Nanobody design against a tail assembly chaperone

Target, the tail assembly chaperone: MTDQPVTEAQPGPKYPHVYVQLTGQDGNAFMVMGLVQRALREAGASKEELDAYLAESMSGDYENLLRVAASWVEVG

Starting nanobody, numbered sequentially along the chain like the target: QVQLQESGGGLVQAGGSLRLSCAASGRTSSLLLTGWFRQAPGKEREFVTAIASTGKLTNYADSVKGRFTISRDNAKNTAYLQMNSLKPEDTAVYYCAGDRDVLGAYLGEYKYWGQGTQVTVSS

Predicted starting complex, target first:
């Protein structure tokens, strides 16, 4: 098993074994981004992946931020 | 390696407006967040607002929502804080801060800080 992103599109997150709890947390967009950033870093994501995650997260509104988080890690 | 410089502070009567600027220089591509904090004498520094480098995500402290607006001009590497309906309670030194690490910055642990600009609101 690998923590690397798959080479083809899959219906699950890129890091399916990385979990970030967002429910019961401050709904602050920057807290959400920071929690996912830290979780990806701890899981060994490359600098290029971390940069991509941050760019995707900041490319739109709060709803986009949540969608991007769920595309990278398991969210609860 | 990044320098932040605030400007635009001053004395204003209650109900008035001011616009603060935060000009960034140096390796500005390392800034993903720019925020404003303020500190009144004898009080802890408190979060005011922050904006992502894209300009599309912002957050405001409850005490300033509806009165303050953060924006940025990426061509000038400058963030702005438009402060309307000012109250004596807004009197503080306002600090611009910036970082690439989002979680640390959310916790108020920004890597780069300006020297501050005084805002004084008289009744």
């Amino acid at each position: 098993m690998t923590d690397q992103p798959v080479t083809e599109a899959q219906p699950g997150p890129k890091y399916p074994h990385v979990y970030v709890q967002l429910t019961g947390q401050d709904g602050n967009a920057f807290m959400v981004m920071g929690l996912v950033q830290r979780a990806l870093r701890e899981a060994g994501a490359s600098k290029e992946e971390l940069d991509a995650y941050l760019a995707e997260s900041m490319s739109g509104d709060y709803e986009n931020l949540l969608r991007v988080a769920a595309s990278w890690v398991e969210v609860g | 390696q990044v320098q932040l410089q605030e400007s635009g502070g001053g004395l204003v009567q209650a109900g008035g407006s001011l616009r603060l600027s935060c000009a960034a220089s140096g390796r500005t591509s390392s800034l993903l967040l720019t925020g404003w904090f303020r500190q009144a004498p004898g009080k802890e520094r408190e979060f005011v607002t922050a904006i992502a480098s894209t300009g599309k995500l912002t957050n405001y402290a409850d005490s300033v929502k509806g009165r303050f607006t953060i924006s940025r001009d990426n061509a000038k590497n400058t963030a702005y804080l438009q402060m309307n309906s000012l109250k004596p309670e807004d009197t503080a030194v306002y600090y611009c801060a910036g970082d690439r690490d989002v979680l640390g910055a959310y916790l108020g642990e920004y890597k780069y800080w300006g020297q501050g600009t005084q805002v004084t609101v008289s009744s």

All structures and effects described here come from computation, and none has been measured in an experiment.

The first candidate makes two replacements in the binder's CDR3, L103F and Y106W. Leu103 rests against target Gly34, Leu35 and Arg38, while Tyr106 hydrogen-bonds to target Asp26 and touches Asn28 and Met31. The prediction is essentially unchanged, and the starting design remains the current lead. Phe103 keeps only target Arg38, and Trp106 gives up the hydrogen bond and lies against target Met31 and Leu35. The larger rings seem to redistribute contact without improving it.

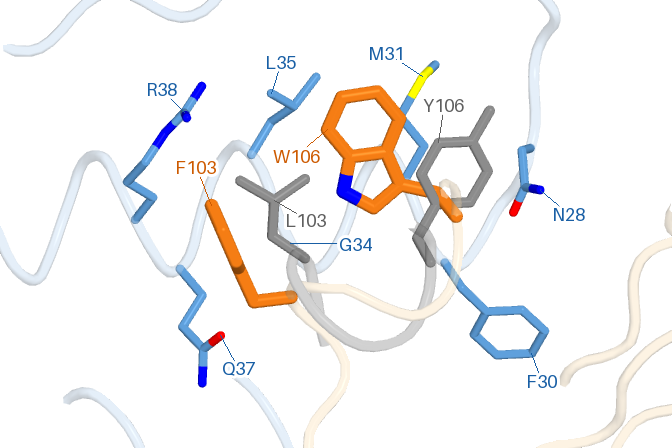
L103F and Y106W near target Met31, Leu35 and Arg38, with old side chains gray, new ones orange and target residues blue. Here and below, any dashes link polar atoms that lie close in one sampled model; the text follows the consensus of the predictions, so the two can differ.

D101G removes a CDR3 carboxylate that only grazes target Gln37. The effect is roughly neutral, and the replacement is not kept. Gly101 has no persistent target contact, which suggests the aspartate contributes little.

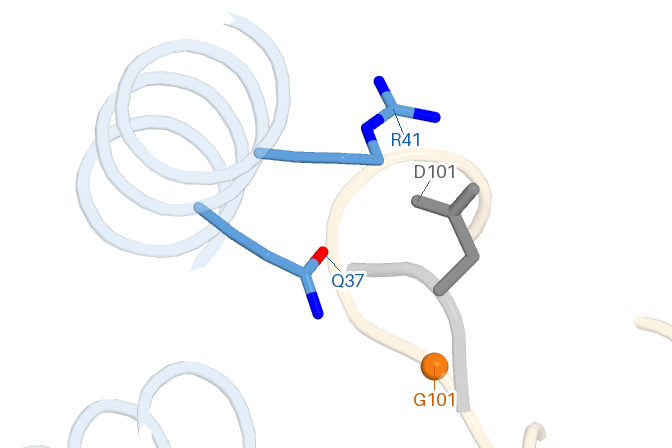
D101G with target Gln37 and Arg41.

A52S adds a hydroxyl to a CDR2 alanine that sits against target Phe30 and Met58. The modelled interface improves, and this becomes the current lead. Ser52 has the same partners and shows no new hydrogen bond. Binder Arg100 is no longer close to the like charge of target Lys47, which may help, but the local contacts do not explain the gain.

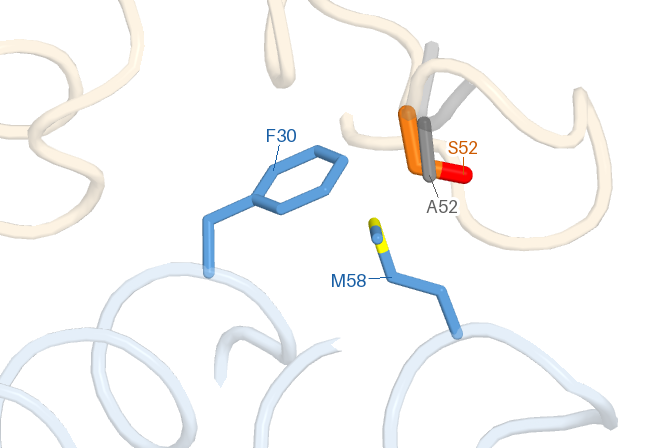
A52S with target Phe30 and Met58.

Next come T54I, L57I, T58S and Y106P together. In CDR2, Thr54 touches target Met58 and hydrogen-bonds to its backbone, Leu57 meets target Phe30, Met58 and Asp61, and Thr58 brushes Phe30. Tyr106 lies against target Asn28, Phe30 and Met31. The candidate comes out far behind in the prediction, with no reliable placement on the target. Isoleucine cannot supply the hydroxyl of Thr54, but the blame cannot be divided among the replacements.

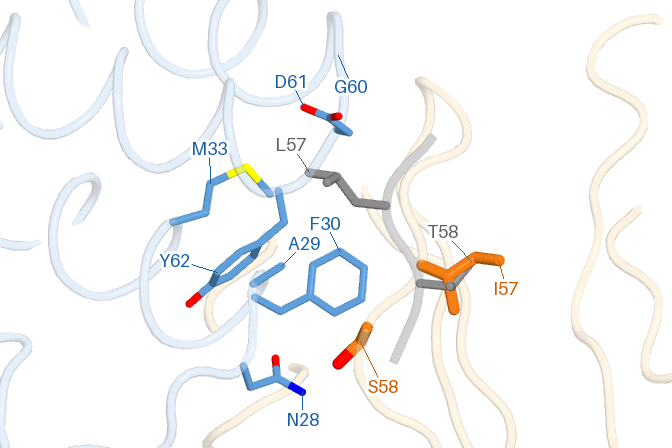
L57I and T58S, laid onto the earlier pose, near target Phe30, Asp61 and Tyr62.

Another candidate combines I51W, R100D, D101L and V102K. Binder Ile51 and Asp101 skim target Phe30 and Gln37, respectively, and Arg100 forms a salt bridge with target Asp51. Val102 contacts target Phe30, Met33, Gly34 and Gln37, with a backbone hydrogen bond to the last. It underperforms in silico. The binder shifts, and of the new residues only Leu101 holds a contact, with target Phe30 and Met58. Reversing the charge opposite target Asp51 and bringing lysine to a largely nonpolar patch are both plausible costs.

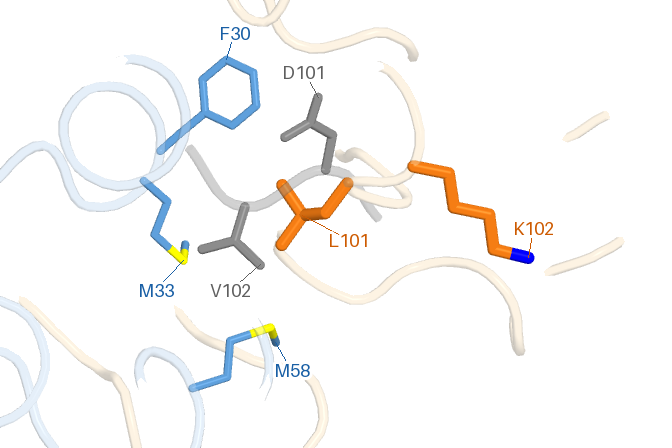
V102K and D101L near target Phe30, Met33 and Met58, with the old binder laid onto the new pose.

R100F alone puts an aromatic ring in place of the arginine paired with target Asp51. The predicted effect is negative. Phe100 finds no lasting partner, and binder Ser52 and Thr54 lose their packing against target Met58. Losing the salt bridge with nothing in return is a likely cause.

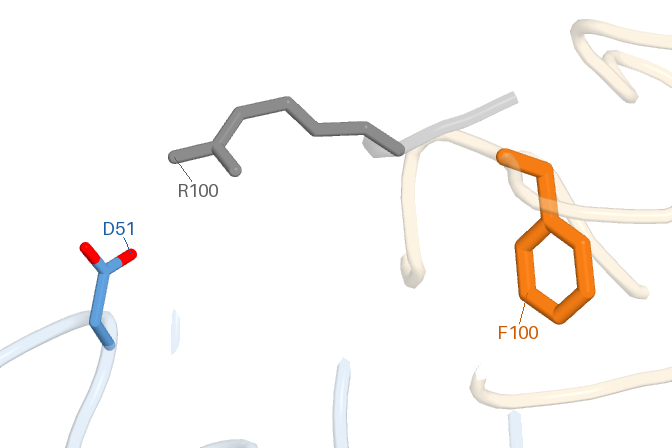
R100F with target Asp51.

L33F, T58S, N59G and D101Y are tested as a set. Leu33 in CDR1 leans on target Phe30, and Asn59 in CDR2 touches Phe30 and hydrogen-bonds to target Asn28. Binder Thr58 and Asp101 make only glancing contact. The set is inferior by the score and yields no dependable binding geometry. Glycine removes the Asn59 amide and a ring at binder position 33 could crowd target Phe30, though neither is tested separately.

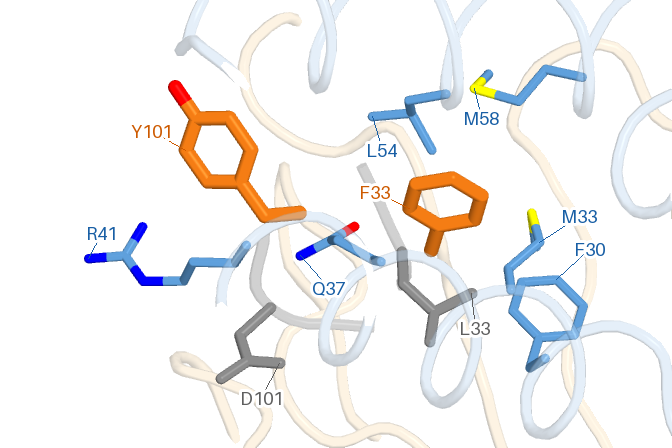
L33F and D101Y near target Phe30, Met33, Gln37 and Met58.

L57I returns, now with V102Y. Binder Leu57 touches target Phe30, Met58 and Asp61, and Val102 sits among target Phe30, Met33, Gly34 and Gln37. The modelled interface deteriorates, and the binder's position becomes uncertain. Branching nearer the backbone at position 57 or extra bulk at 102 might disturb the fit around target Phe30.

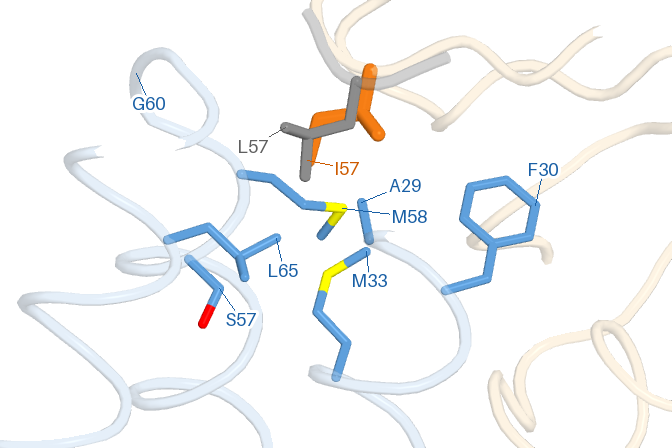
L57I near target Ala29, Phe30, Met58 and Leu65.

K56W and L103Q alter two loops. Lys56 in CDR2 lies along target Ser59 and Gly60 and hydrogen-bonds to the Ser59 backbone, while Leu103 covers target Gly34, Leu35 and Arg38. The pair comes out behind in the prediction. Trp56 reaches target Asp61 but lacks the hydrogen bond. Gln103 bonds to target Arg41 and, through backbone, to Gln37, yet leaves Gly34 and Leu35. The new polar contacts apparently fail to repay what is lost.

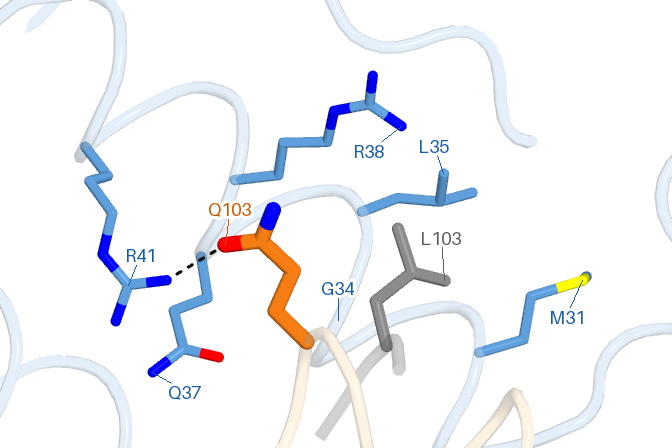
L103Q near target Gly34, Leu35, Gln37, Arg38 and Arg41.

L33G strips away the binder side chain resting on target Phe30, and K56Y replaces the lysine beside target Ser59 and Gly60. This candidate underperforms badly in silico, and the model cannot place it with confidence. Uncovering the Phe30 ring is a reasonable suspect, although the tyrosine may contribute.

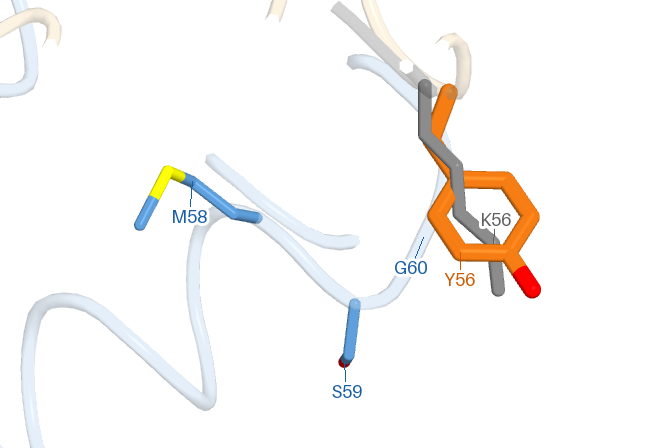
K56Y with target Met58, Ser59 and Gly60.

The next candidate pairs the reversion S52A with V102P, L103Y and Y106P. Binder Ser52 touches target Phe30 and Met58. In CDR3, Val102 spans target Phe30 to Gln37, Leu103 meets Gly34, Leu35 and Arg38, and Tyr106 meets Asn28, Phe30 and Met31. The result is superior by the score, and all four replacements pass into the current lead. Ala52 keeps the serine's partners, and Pro102 contacts target Met33, Gln37 and Leu54. Tyr103 lies against target Arg38 with backbone hydrogen bonds to Gln37 and Arg38, and Pro106 retains only target Met31. Prolines restrict the backbone and may hold CDR3 in a useful shape, but no single replacement can be credited. The gain comes despite the loss of binder Arg100's salt bridge and Lys56's hydrogen bond.

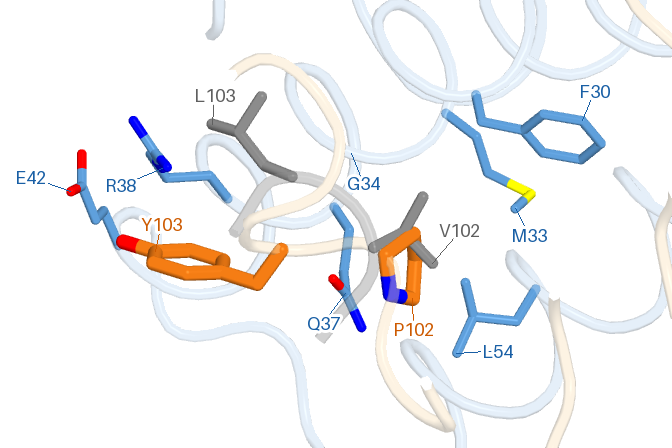
V102P and L103Y near target Met33, Gln37, Arg38 and Leu54.

L107G removes a CDR3 side chain that has no regular contact with the target. Its predicted effect is negative. Gly107 just brushes target Met31, so the contacts offer little explanation, and a change in the loop's flexibility or internal packing is possible.

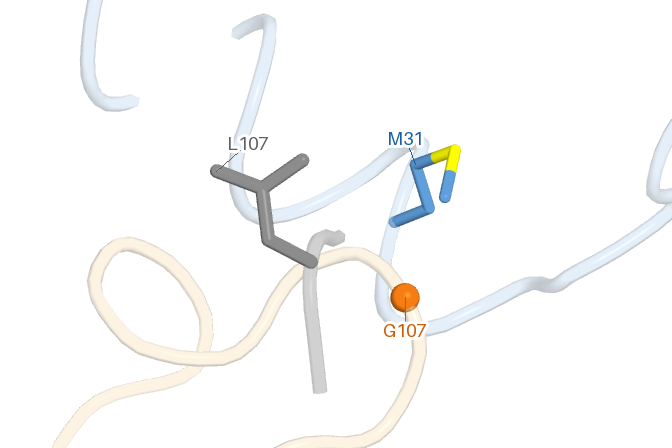
L107G with target Met31.

T54I and L57F both fall in CDR2. Thr54 hydrogen-bonds to the backbone of target Met58, and Leu57 now sits among target Ala29, Phe30, Asp61 and Leu65. The modelled interface deteriorates sharply, leaving no trustworthy arrangement of the complex. Both candidates with Ile54 fare very poorly, consistent with a need for the hydroxyl, but both also change Leu57.

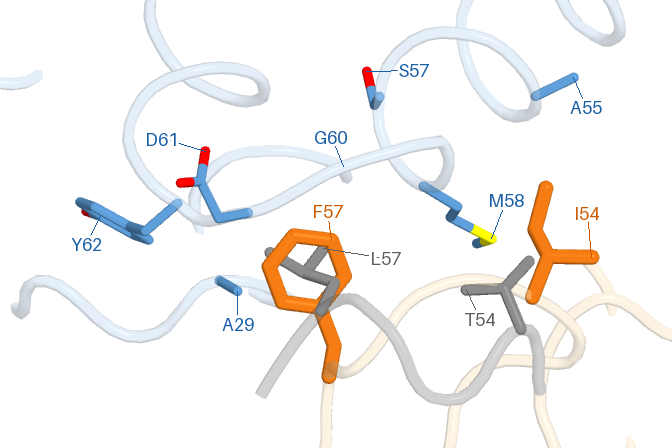
L57F and T54I near target Ala29, Met58, Gly60 and Tyr62.

A105V enlarges a CDR3 alanine in faint contact with target Phe30. It is inferior by the score. Val105 makes no stable contact, binder Leu57 gains target Met33, and binder Asn59 loses its hydrogen bond to target Asn28. The effect appears to be indirect.

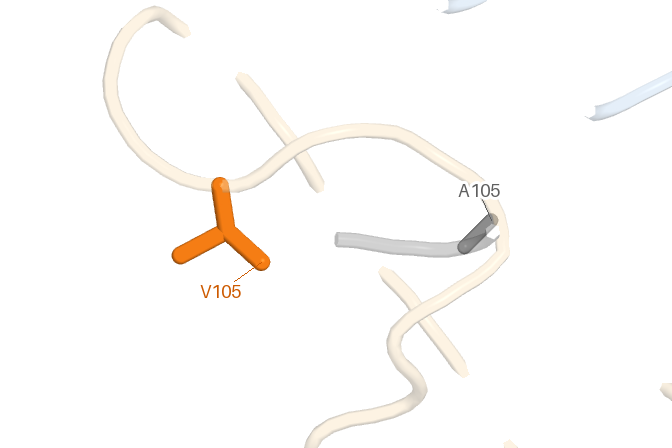
A105V, with the old binder laid onto the new pose and no target residue near enough to draw.

A105E puts a longer, charged side chain at the same spot at the edge of target Phe30. It underperforms in silico. Glu105 does not engage the target, binder Asn59 lets go of target Asn28, and binder Leu32 leaves target Met58. Since a nonpolar and an acidic replacement both do worse, small size may be what suits this position.

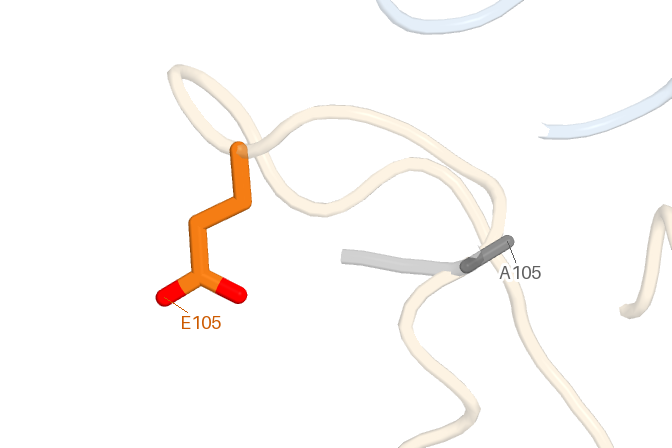
A105E, with the old binder laid onto the new pose and no target residue within drawing range.

L107G is now combined with Y110L, changing two CDR3 residues that have no sustained target contact. The candidate comes out far ahead in the prediction and becomes the current lead. Neither new residue holds a contact either, but the binder settles in a different position. Its Leu32 gains target Leu54, its Leu33 gains target Ala29, and its framework Phe37 meets target Phe30, while binder Ala52 and Leu57 leave that ring. Because L107G alone is unfavorable, the gain requires Y110L, either by itself or in concert with the glycine. A reshaped CDR3 may give target Phe30 access to the framework.

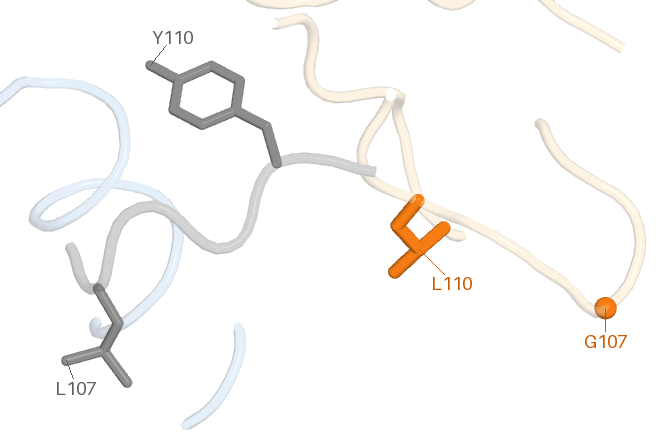
L107G and Y110L, with the old binder laid onto the new pose and no target residue close enough to show.

L33I and S53H follow. Binder Leu33 contacts target Ala29, Phe30 and Met33, and Ser53 in CDR2 grazes target Met58. The modelled interface deteriorates. His53 remains marginal, while Ile33 keeps target Phe30 but trades Ala29 and Met33 for Met58. The binder moves, and its framework Phe37 and Phe47 both lose target Phe30. Leucine's shape may matter here, though the histidine cannot be excluded.

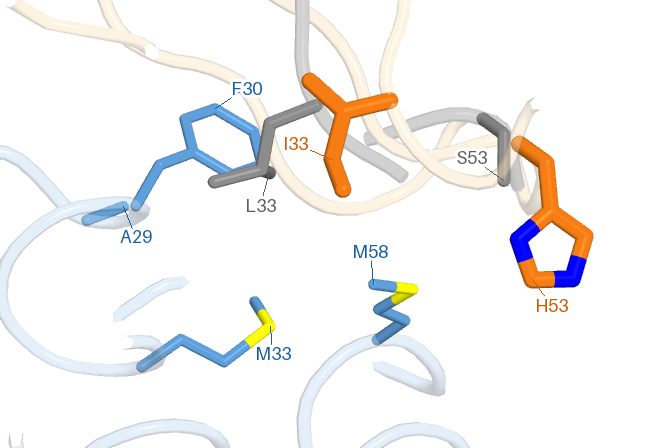
L33I and S53H with target Ala29, Phe30, Met33 and Met58.

L57A shortens the binder leucine that now lies against target Asp61, Tyr62 and Leu65 and forms a main-chain hydrogen bond with Gly60. The predicted effect is strongly negative. Ala57 preserves the hydrogen bond but loses the packing. As a lone replacement, it is good evidence that the leucine side chain matters, probably by filling the space beside target Tyr62 and Leu65.

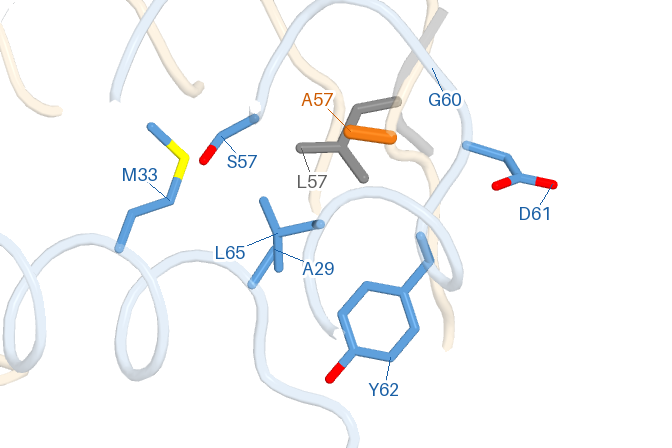
L57A near target Gly60, Asp61, Tyr62 and Leu65.

G35W adds a large ring at a CDR1 glycine that skims target Phe30, and L57I reshapes the leucine beside target Asp61, Tyr62 and Leu65. The pair is far inferior by the score. The binder shifts so that Trp35 and Ile57 both touch target Phe30, binder Phe37 loses it, and position 57 gives up its former partners and its bond to target Gly60. Tryptophan may occupy room that the target ring needs. Every candidate with Ile57 does worse, although that replacement never appears alone.

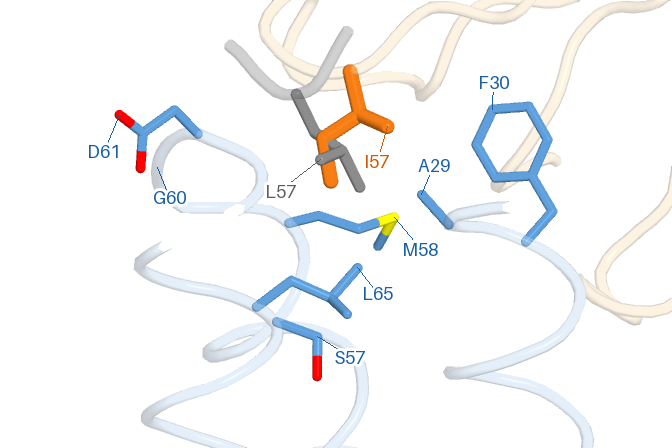
L57I near target Phe30, Gly60, Asp61 and Leu65.

The best design carries V102P, L103Y, Y106P, L107G and Y110L. It far outperforms the starting nanobody in silico, and its interface is predicted with confidence.

Final sequence: QVQLQESGGGLVQAGGSLRLSCAASGRTSSLLLTGWFRQAPGKEREFVTAIASTGKLTNYADSVKGRFTISRDNAKNTAYLQMNSLKPEDTAVYYCAGDRDPYGAPGGELKYWGQGTQVTVSS

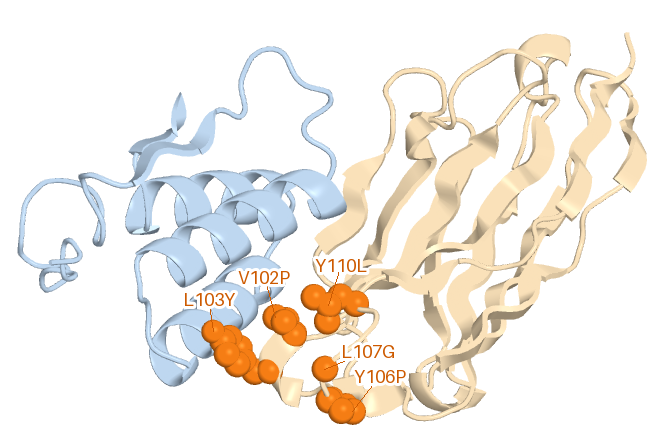
The whole final complex, with the target pale blue, the binder pale orange and side chains that differ from the start as orange spheres.

The predictions favor a mostly hydrophobic pocket around target Phe30, formed by binder Leu33, Ala50 and the framework aromatics Phe37 and Phe47, with Asp99 alongside. Leucine at binder position 33 and a small residue at 35 appear to suit it. Target Met58 is covered by binder Leu32, Ala52 and Thr54, whose polar side chain suits the Met58 backbone. The clearest preference is for leucine at binder position 57, against target Asp61, Tyr62 and Leu65. Nearby, binder Lys56 follows target Ser59 and Gly60, and Asn59 hydrogen-bonds to the backbone of target Ala29.

In CDR3, the favored combination places Pro102 against target Gln37 and Tyr103 against target Lys47 and Leu50, supported by Pro106, Gly107 and Leu110, which probably act through loop shape. The predictions argue against trimming binder Leu57, enlarging Ala105, exchanging Arg100 for phenylalanine, or introducing Gly107 without Leu110. Less certainly, since these changes come only in combinations, they also disfavor removing the Thr54 hydroxyl, putting isoleucine or phenylalanine at position 57, and crowding or uncovering target Phe30.